Mutating a minibinder against a Burkholderiales antibiotic biosynthesis monooxygenase

The target was an antibiotic biosynthesis monooxygenase from Burkholderiales.

Target sequence: MIIEVTTLHIHPGQNQAFEAAITQAAQSFIAPFPGCLGYSIRRCIEERSQYVIEIRWKTLEDHMEGFRKSKVFTAWRAAISEHFAQAPGTFHYECLEQYSA

Starting binder sequence: MSEEERRERERRKRMLLAMMPVFLKQIKRYAREVRRGNPSAAEKLREKIDAFIEVFAEYYNLVYR

In silico complex, binder last:
């Protein structure tokens, strides 16, 4: 399992429209995609225009060779990219430790 | 066909259905930009039409084959 962390910066004044668009797009295109184990979308408290989407992938290849090269990715990006103030930043992480209280 | 294969096929059909209105919105946008004389919009329009056709063809095959 790996975690994709994508940071998104949104045009001022477009928060509500973006939140509706990304929520619907993630339900349509991320959740059902082969290899997706789950996702979360977070809004930054300190910087209202910043968001993070975290997607858990079974393997790095499920994201990079499966999703990113598919027509589904094209639709995903097309559904939300009008709101981007700058290019998204994406990195992948291996989980070293996870604690839940 | 196994239950897992059936569920995967249904998930794929739903994703393809959801992609169509997204690509149609882009087709309408770039068609408008072509009419307004944006020279770069014609290639974008072609790309989105091709994407829609591929999605529709895959959906048709899943439904009727």
């Amino acid at each position: 399992m790996i975690i994709e962390v994508t940071t998104l910066h949104i045009h001022p004044g477009q928060n509500q429209a973006f939140e509706a668009a990304i929520t619907q797009a993630a339900q349509s295109f991320i959740a059902p995609f082969p290899g997706c184990l789950g996702y979360s979308i977070r809004r930054c408290i300190e910087e209202r225009s910043q968001y993070v989407i975290e997607i858990r992938w079974k393997t790095l290849e499920d994201h990079m060779e499966g999703f990113r090269k598919s027509k589904v990715f094209t639709a995903w990006r097309a559904a939300i990219s009008e709101h981007f103030a700058q290019a998204p930043g994406t990195f992948h992480y291996e989980c070293l430790e996870q604690y839940s209280a | 066909m196994s239950e897992e294969e059936r569920r995967e096929r249904e998930r794929r059909k739903r994703m393809l259905l959801a992609m169509m209105p997204v690509f149609l919105k882009q087709i309408k946008r770039y068609a408008r930009e072509v009419r307004r004389g944006n020279p770069s919009a014609a290639e974008k329009l072609r790309e989105k039409i091709d994407a829609f056709i591929e999605v529709f063809a895959e959906y048709y095959n899943l439904v009727y084959r």

Every structure and effect described here was computed, and none was measured in an experiment.

The first mutant, R11V+M15I+M19W+A51Y, was predicted to weaken binding greatly. In the parent sequence, the binder's first helix laid R11 against target P32, M15 against P32, F33 and V72, and M19 among F29, K71, V72 and A75. A51, on the second helix, only grazed target K71. The mutant could not be placed reliably on the target, so its new contacts were unknown. A rigid tryptophan may have been too bulky for the space a flexible methionine had filled, but no single mutation could be blamed.

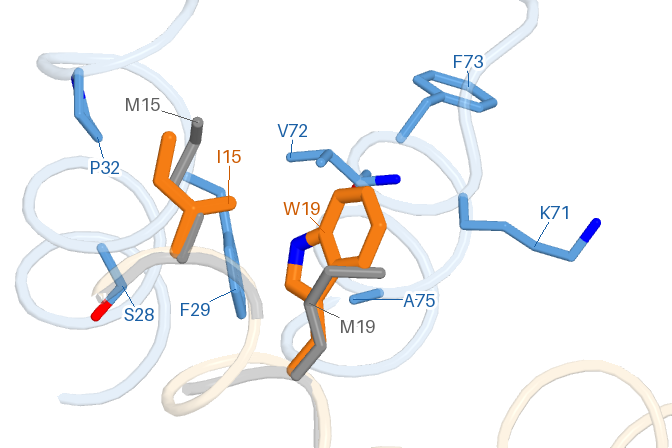
M19W and M15I overlaid on the parent's pose near target F29, P32, V72 and A75, with old side chains in gray, new ones in orange and target residues in blue. Dashes in these pictures mark polar contacts in a single prediction; only those that persist from model to model count as bonds in the text.

A18T+F23S+E54A+V55I was predicted to be strongly deleterious. Binder A18 had rested on target F29, F23 had covered T74 and A75, E54 had formed a salt bridge with K71, and V55 had just reached that lysine. No dependable bound structure emerged. Replacing a phenyl ring with a small hydroxyl side chain would remove much nonpolar surface, which made F23S a plausible contributor.

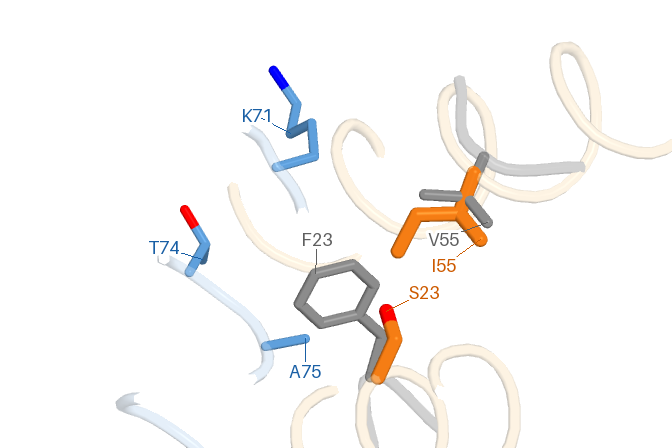
F23S and V55I overlaid on the parent's pose, beside target K71, T74 and A75.

With E8N+M15L+A18R+K48I, the binder was predicted to bind much more weakly. L15 kept target P32 and V72 and traded F33 for F29, while R18 lay against S28 as well as F29. N8 and I48 lost the faint contacts their predecessors had made with target P34 and T74, respectively. Elsewhere, binder R11 left P32, and the salt bridge from binder K25 to target E82 disappeared. Perhaps a long, charged arginine in place of a compact alanine had nudged the helix, disturbing contacts at both ends of the site.

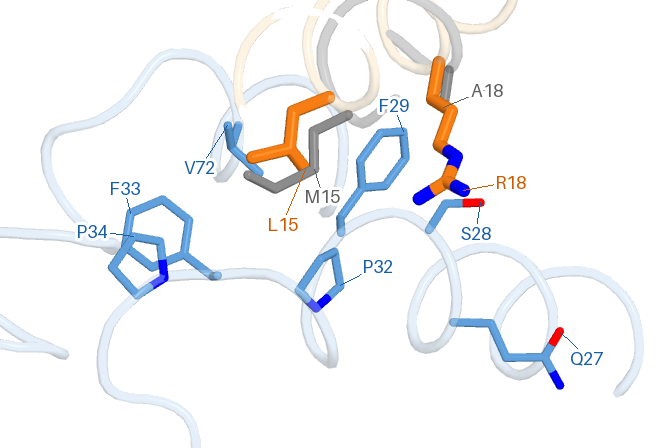
M15L and A18R, shown with target S28, F29, P32, F33 and V72.

R11E+M15F+A18R+F23N was predicted to destabilize the complex severely. It altered the binder residues that had covered target F29, P32, F33, V72, T74 and A75, and the binding mode became uncertain. Charged or polar side chains at 18 and 23 seemed a poor match for this largely nonpolar surface, although their effects could not be separated from the others.

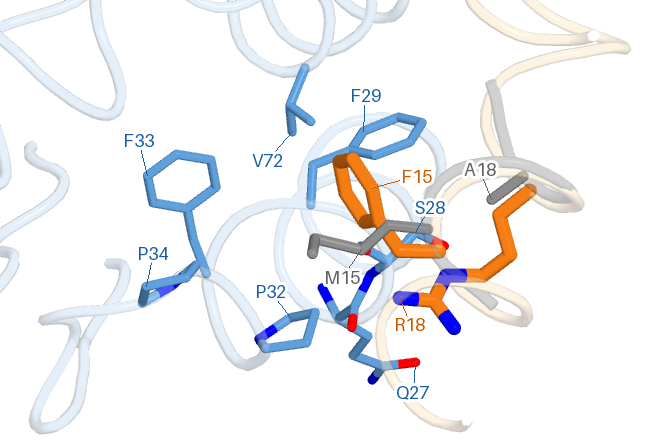
M15F and A18R superimposed on the parent's pose, near target F29, P32, F33 and V72.

Next came R11Q+M19G+F23Y+E54D, for which far weaker binding was predicted. Again there was no trustworthy arrangement to inspect. Glycine removed the entire side chain that had sat among target F29, K71, V72 and A75, and it also tends to loosen helices, so it was a reasonable suspect. The other mutations were chemically milder, but they too fell on contacts, those with target P32, T74, A75 and K71.

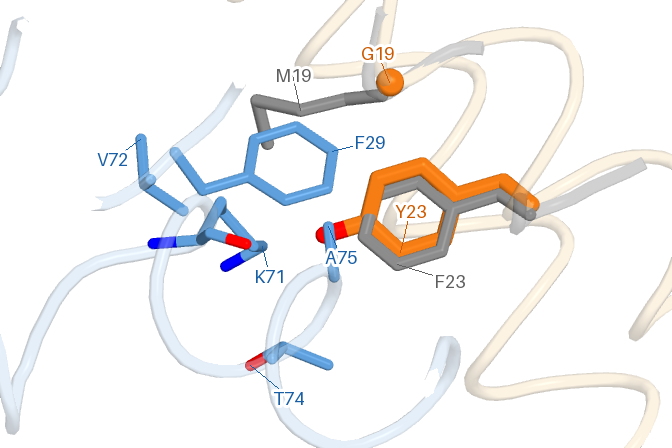
M19G and F23Y placed on the parent's pose, with target F29, K71, V72, T74 and A75.

The combination R11E+M15V+A51V+E54S was also predicted to be highly deleterious. The parent had used binder positions 11 and 15 to cover the area around target P32, and 51 and 54 to approach K71. Shortening the side chains at 11 and 15 together might have uncovered the proline, but without a credible bound structure this remained a guess.

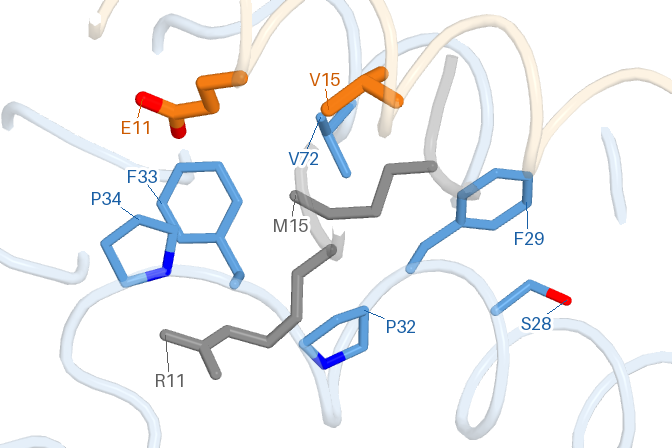
M15V and R11E, shown near target F29, P32, F33 and V72.

E8Q+R12W+K48R+E54L was predicted to weaken binding sharply. Binder E8, R12 and K48 had made only glancing contacts, with target P34, V72 and T74, respectively, while E54 had paired with K71. The mutant found no well-defined position on the target, and the old contacts did little to explain so large a loss.

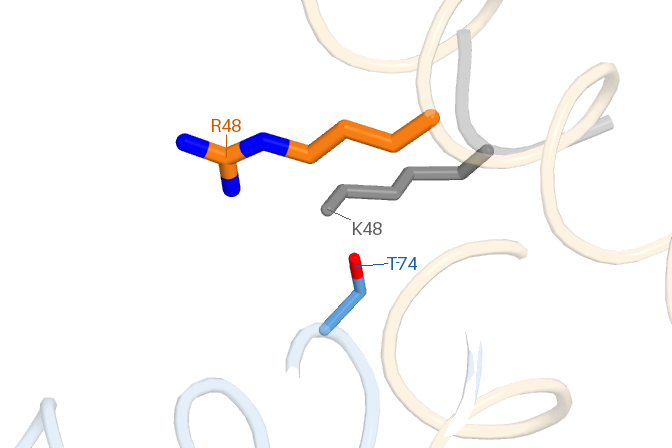
K48R overlaid on the parent's pose, next to target T74.

The single mutation A51L was predicted to strengthen binding. Where alanine had hardly reached target K71, leucine packed against it. Lysine carries its charge at the end of a hydrocarbon chain, so it can accept a nonpolar neighbor alongside and an acidic partner at its tip. Binder E58 also gained a salt bridge to K71, although binder R12 moved close to that same positive charge. The improved packing and new pairing apparently outweighed any repulsion, and A51L became part of the parent sequence.

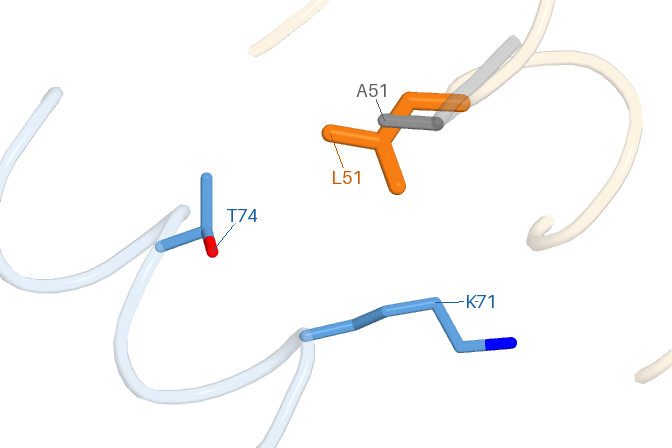
A51L, shown with target K71 and T74.

A31G was predicted to be neutral. Neither alanine nor glycine at this position in the binder's first helix made a lasting contact with the target. Any cost to the helix did not show in the prediction, and the parent kept its alanine.

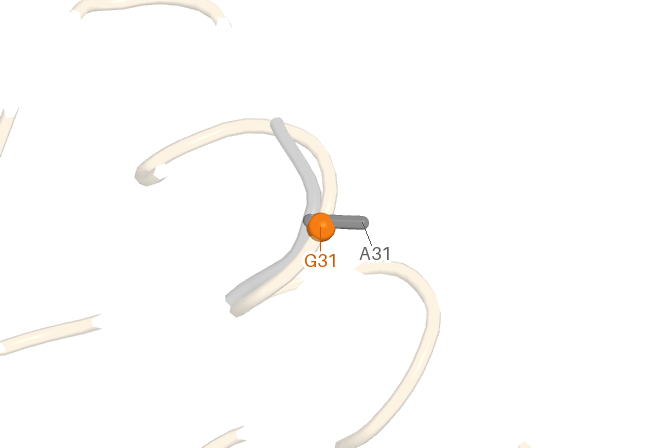
A31G, with no target residue near enough to be drawn.

E8Y+R11A+M19I+K25F was predicted to destabilize the complex greatly. Besides changing the peripheral E8, it shortened the binder side chain on target P32, put a branched residue in the central methionine's place and removed the positive partner of target E82. No convincing bound structure remained, so the loss could have come from any of these changes or from their sum.

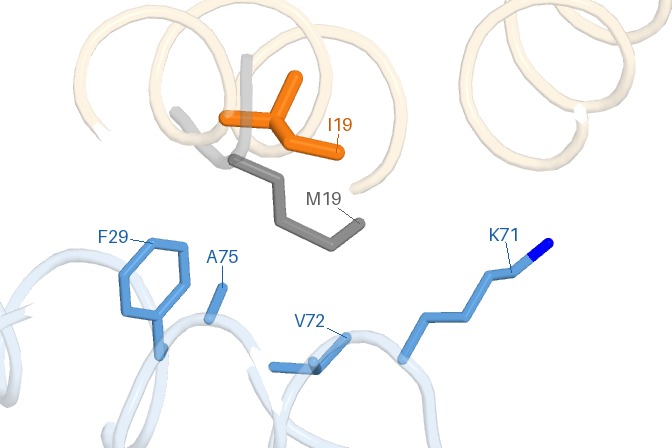
M19I superimposed on the parent's pose, among target F29, K71, V72 and A75.

On its own, E8R was predicted to leave binding about the same. Glutamate had only brushed target P34, and arginine made no persistent contact. That a charge reversal mattered so little suggested that binder position 8 lay outside the working interface. It was not retained.

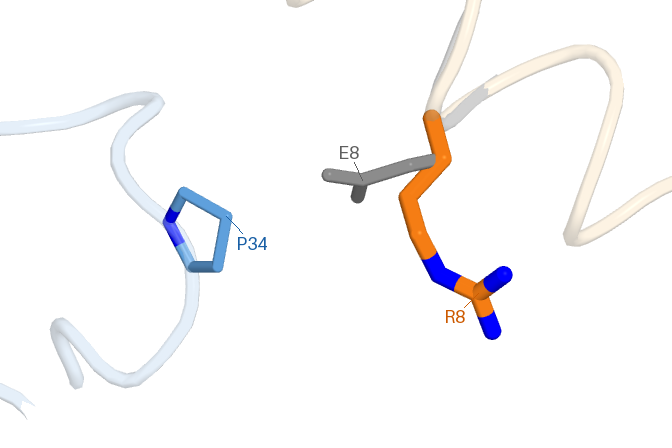
E8R, shown with target P34.

R36A was likewise predicted to be neutral. This residue of the binder's first helix had no regular partner on the target before or after, so trimming it removed no interaction. The parent sequence stayed as it was.

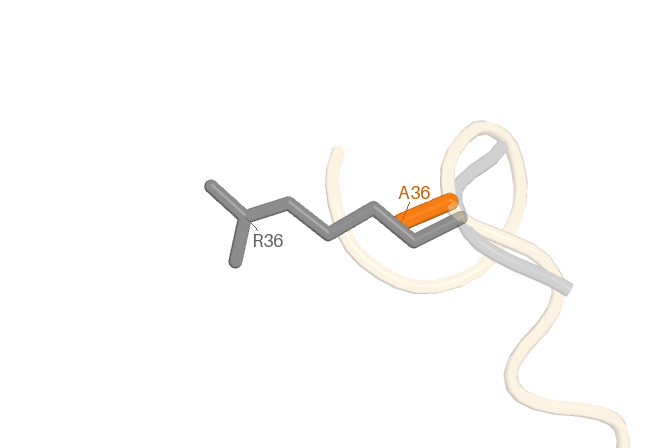
R36A, with no target residue within drawing range.

For K28R, no real change in binding was predicted. The swap preserved a positive charge at a binder position where neither side chain engaged the target consistently, and it was not carried forward.

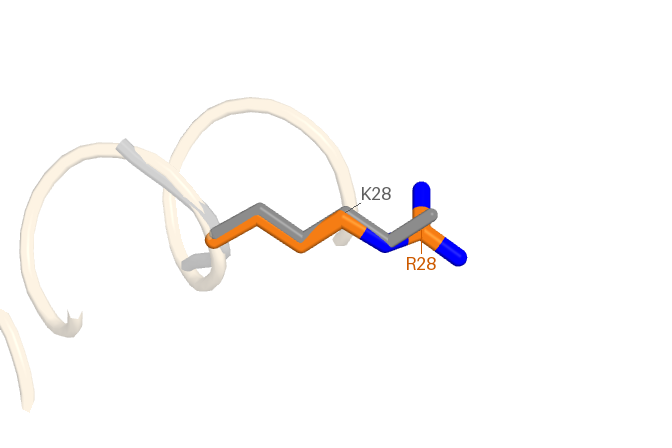
K28R, with no target residue close enough to show.

R11Y was predicted to bind far more weakly than the parent. Tyrosine kept the contact with target P32 and added P34, binder E54 gained packing on K71, and binder R12 moved away from that lysine's like charge. The one evident cost was that binder M15 lost target F33. These changes did not readily explain the size of the drop, and they showed that touching more of the target need not mean a better fit.

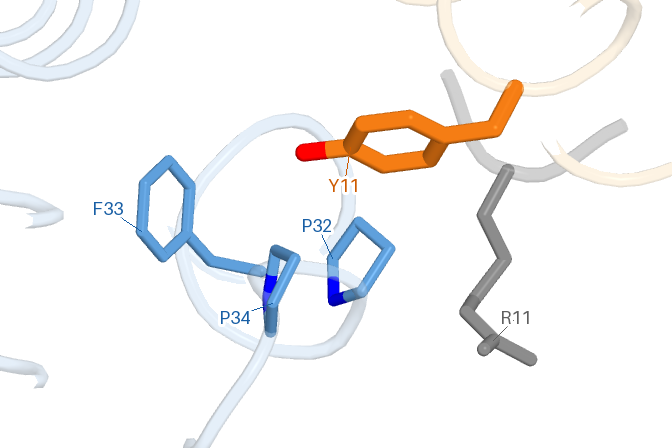
R11Y, shown beside target P32, F33 and P34.

M15L by itself was predicted to be neutral. Leucine retained methionine's contacts with target P32, F33 and V72 and added F29, while binder E54 packed on K71. Further along the first helix, however, V22 lost target A79, Q26 lost A78, and K25 lost its salt bridge with E82. Gains and losses may have cancelled, and methionine stayed. The result also suggested that M15L alone had not caused the large drop in the third mutant.

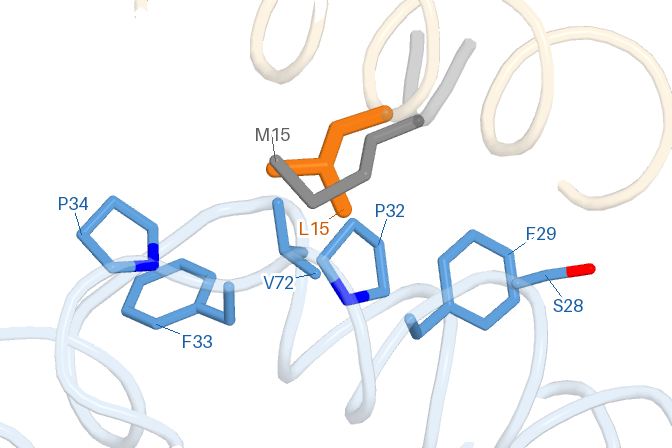
M15L, shown with target F29, P32, F33 and V72.

E54A was predicted to have little effect on the stability of the complex. Alanine only skimmed target K71, so the salt bridge from binder position 54 was gone, as was the one from E58. Binder R12 also no longer sat near the lysine. Relief of that repulsion may have offset the loss, or the bridges may have been worth little, as is common for pairs exposed to water. With L51 present, the glutamate appeared dispensable, though it remained in the parent.

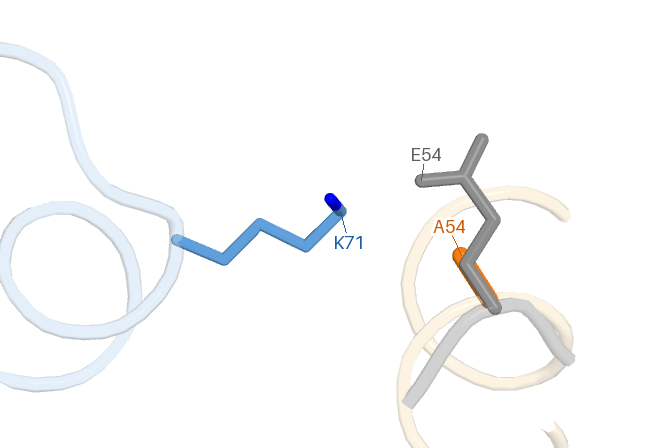
E54A, shown next to target K71.

V22R was predicted to be severely deleterious. The binder's valine had nestled among target F29, A75, A78 and A79, and with arginine there the complex had no reliable structure. Because this was a lone mutation, the lesson was unusually clear. A spot lined by a phenyl ring and alanines probably offered neither room for a long side chain nor a partner for its charge.

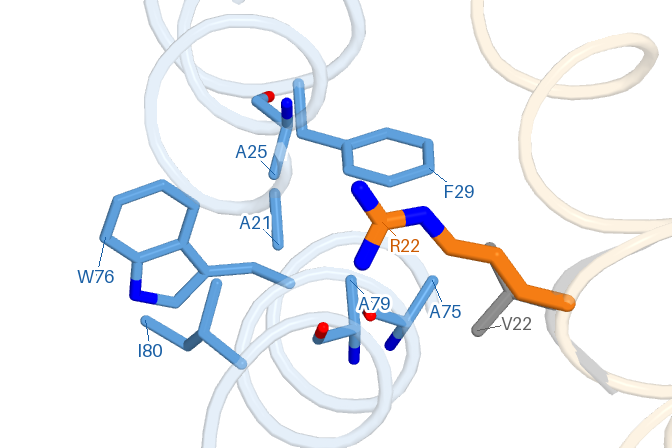
V22R overlaid on the parent's pose, with target A25, F29, A75, W76 and A79.

E3R+M15I+V34A+K48F was predicted to stabilize the complex. Lysine at binder position 48 had made only slight contact with target T74, whereas phenylalanine packed on both T74 and A78. I15 held on to P32 and V72 but gave up F33, and binder V55 now packed on K71. Binder positions 3 and 34 had no stable target contact before or after. A ring lying across threonine and alanine methyl groups was an attractive explanation, but F48 was never tested alone and could not be given the credit. All four mutations were kept.

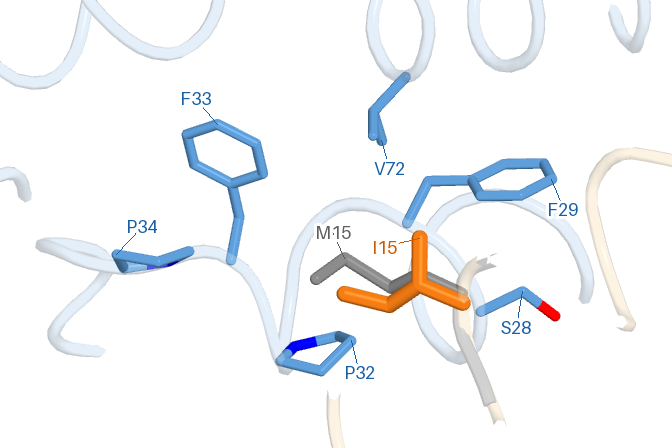
M15I, shown with target F29, P32, F33 and V72.

That mutant was the best design overall. It carried E3R+M15I+V34A+K48F+A51L relative to the start, had a confidently modelled interface and was predicted to bind far more tightly than the starting binder.

Final binder sequence: MSREERRERERRKRILLAMMPVFLKQIKRYAREARRGNPSAAEKLREFIDLFIEVFAEYYNLVYR

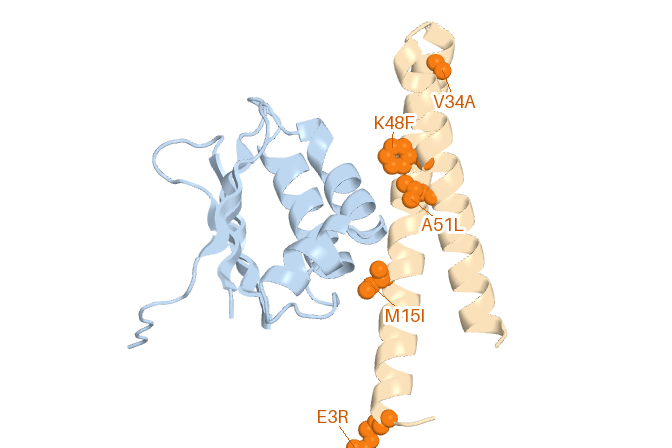
The whole final complex, with the target in pale blue, the binder in pale orange and side chains that differ from the start as orange spheres.

Taken together, the predictions favored nonpolar coverage of the target's helical surface at F29, V72, T74, A75, A78 and A79, extending to P32 in a loop. On the binder's first helix, that meant a compact hydrophobic residue at 22 and an aliphatic or methionine side chain at 15. It also meant keeping A18, M19 and F23, although these were only ever changed in combinations. Arginine remained the preferred residue at 11, beside target P32. On the second helix, the predictions favored leucine at 51 against target K71, and the best design also placed phenylalanine at 48 over T74 and A78.

The salt bridges from binder K25 to target E82 and from binder E54 to target K71 seemed less important, since each was lost in a mutant predicted to be neutral. The substitutions tried singly at binder positions 8, 28, 31 and 36 made little difference. The predictions argued most clearly against arginine at 22 and tyrosine at 11, and more tentatively against charged, polar or very differently sized replacements at 18, 19 and 23. They favored preserving that central fit while adding hydrophobic packing where the second helix had only grazed the target.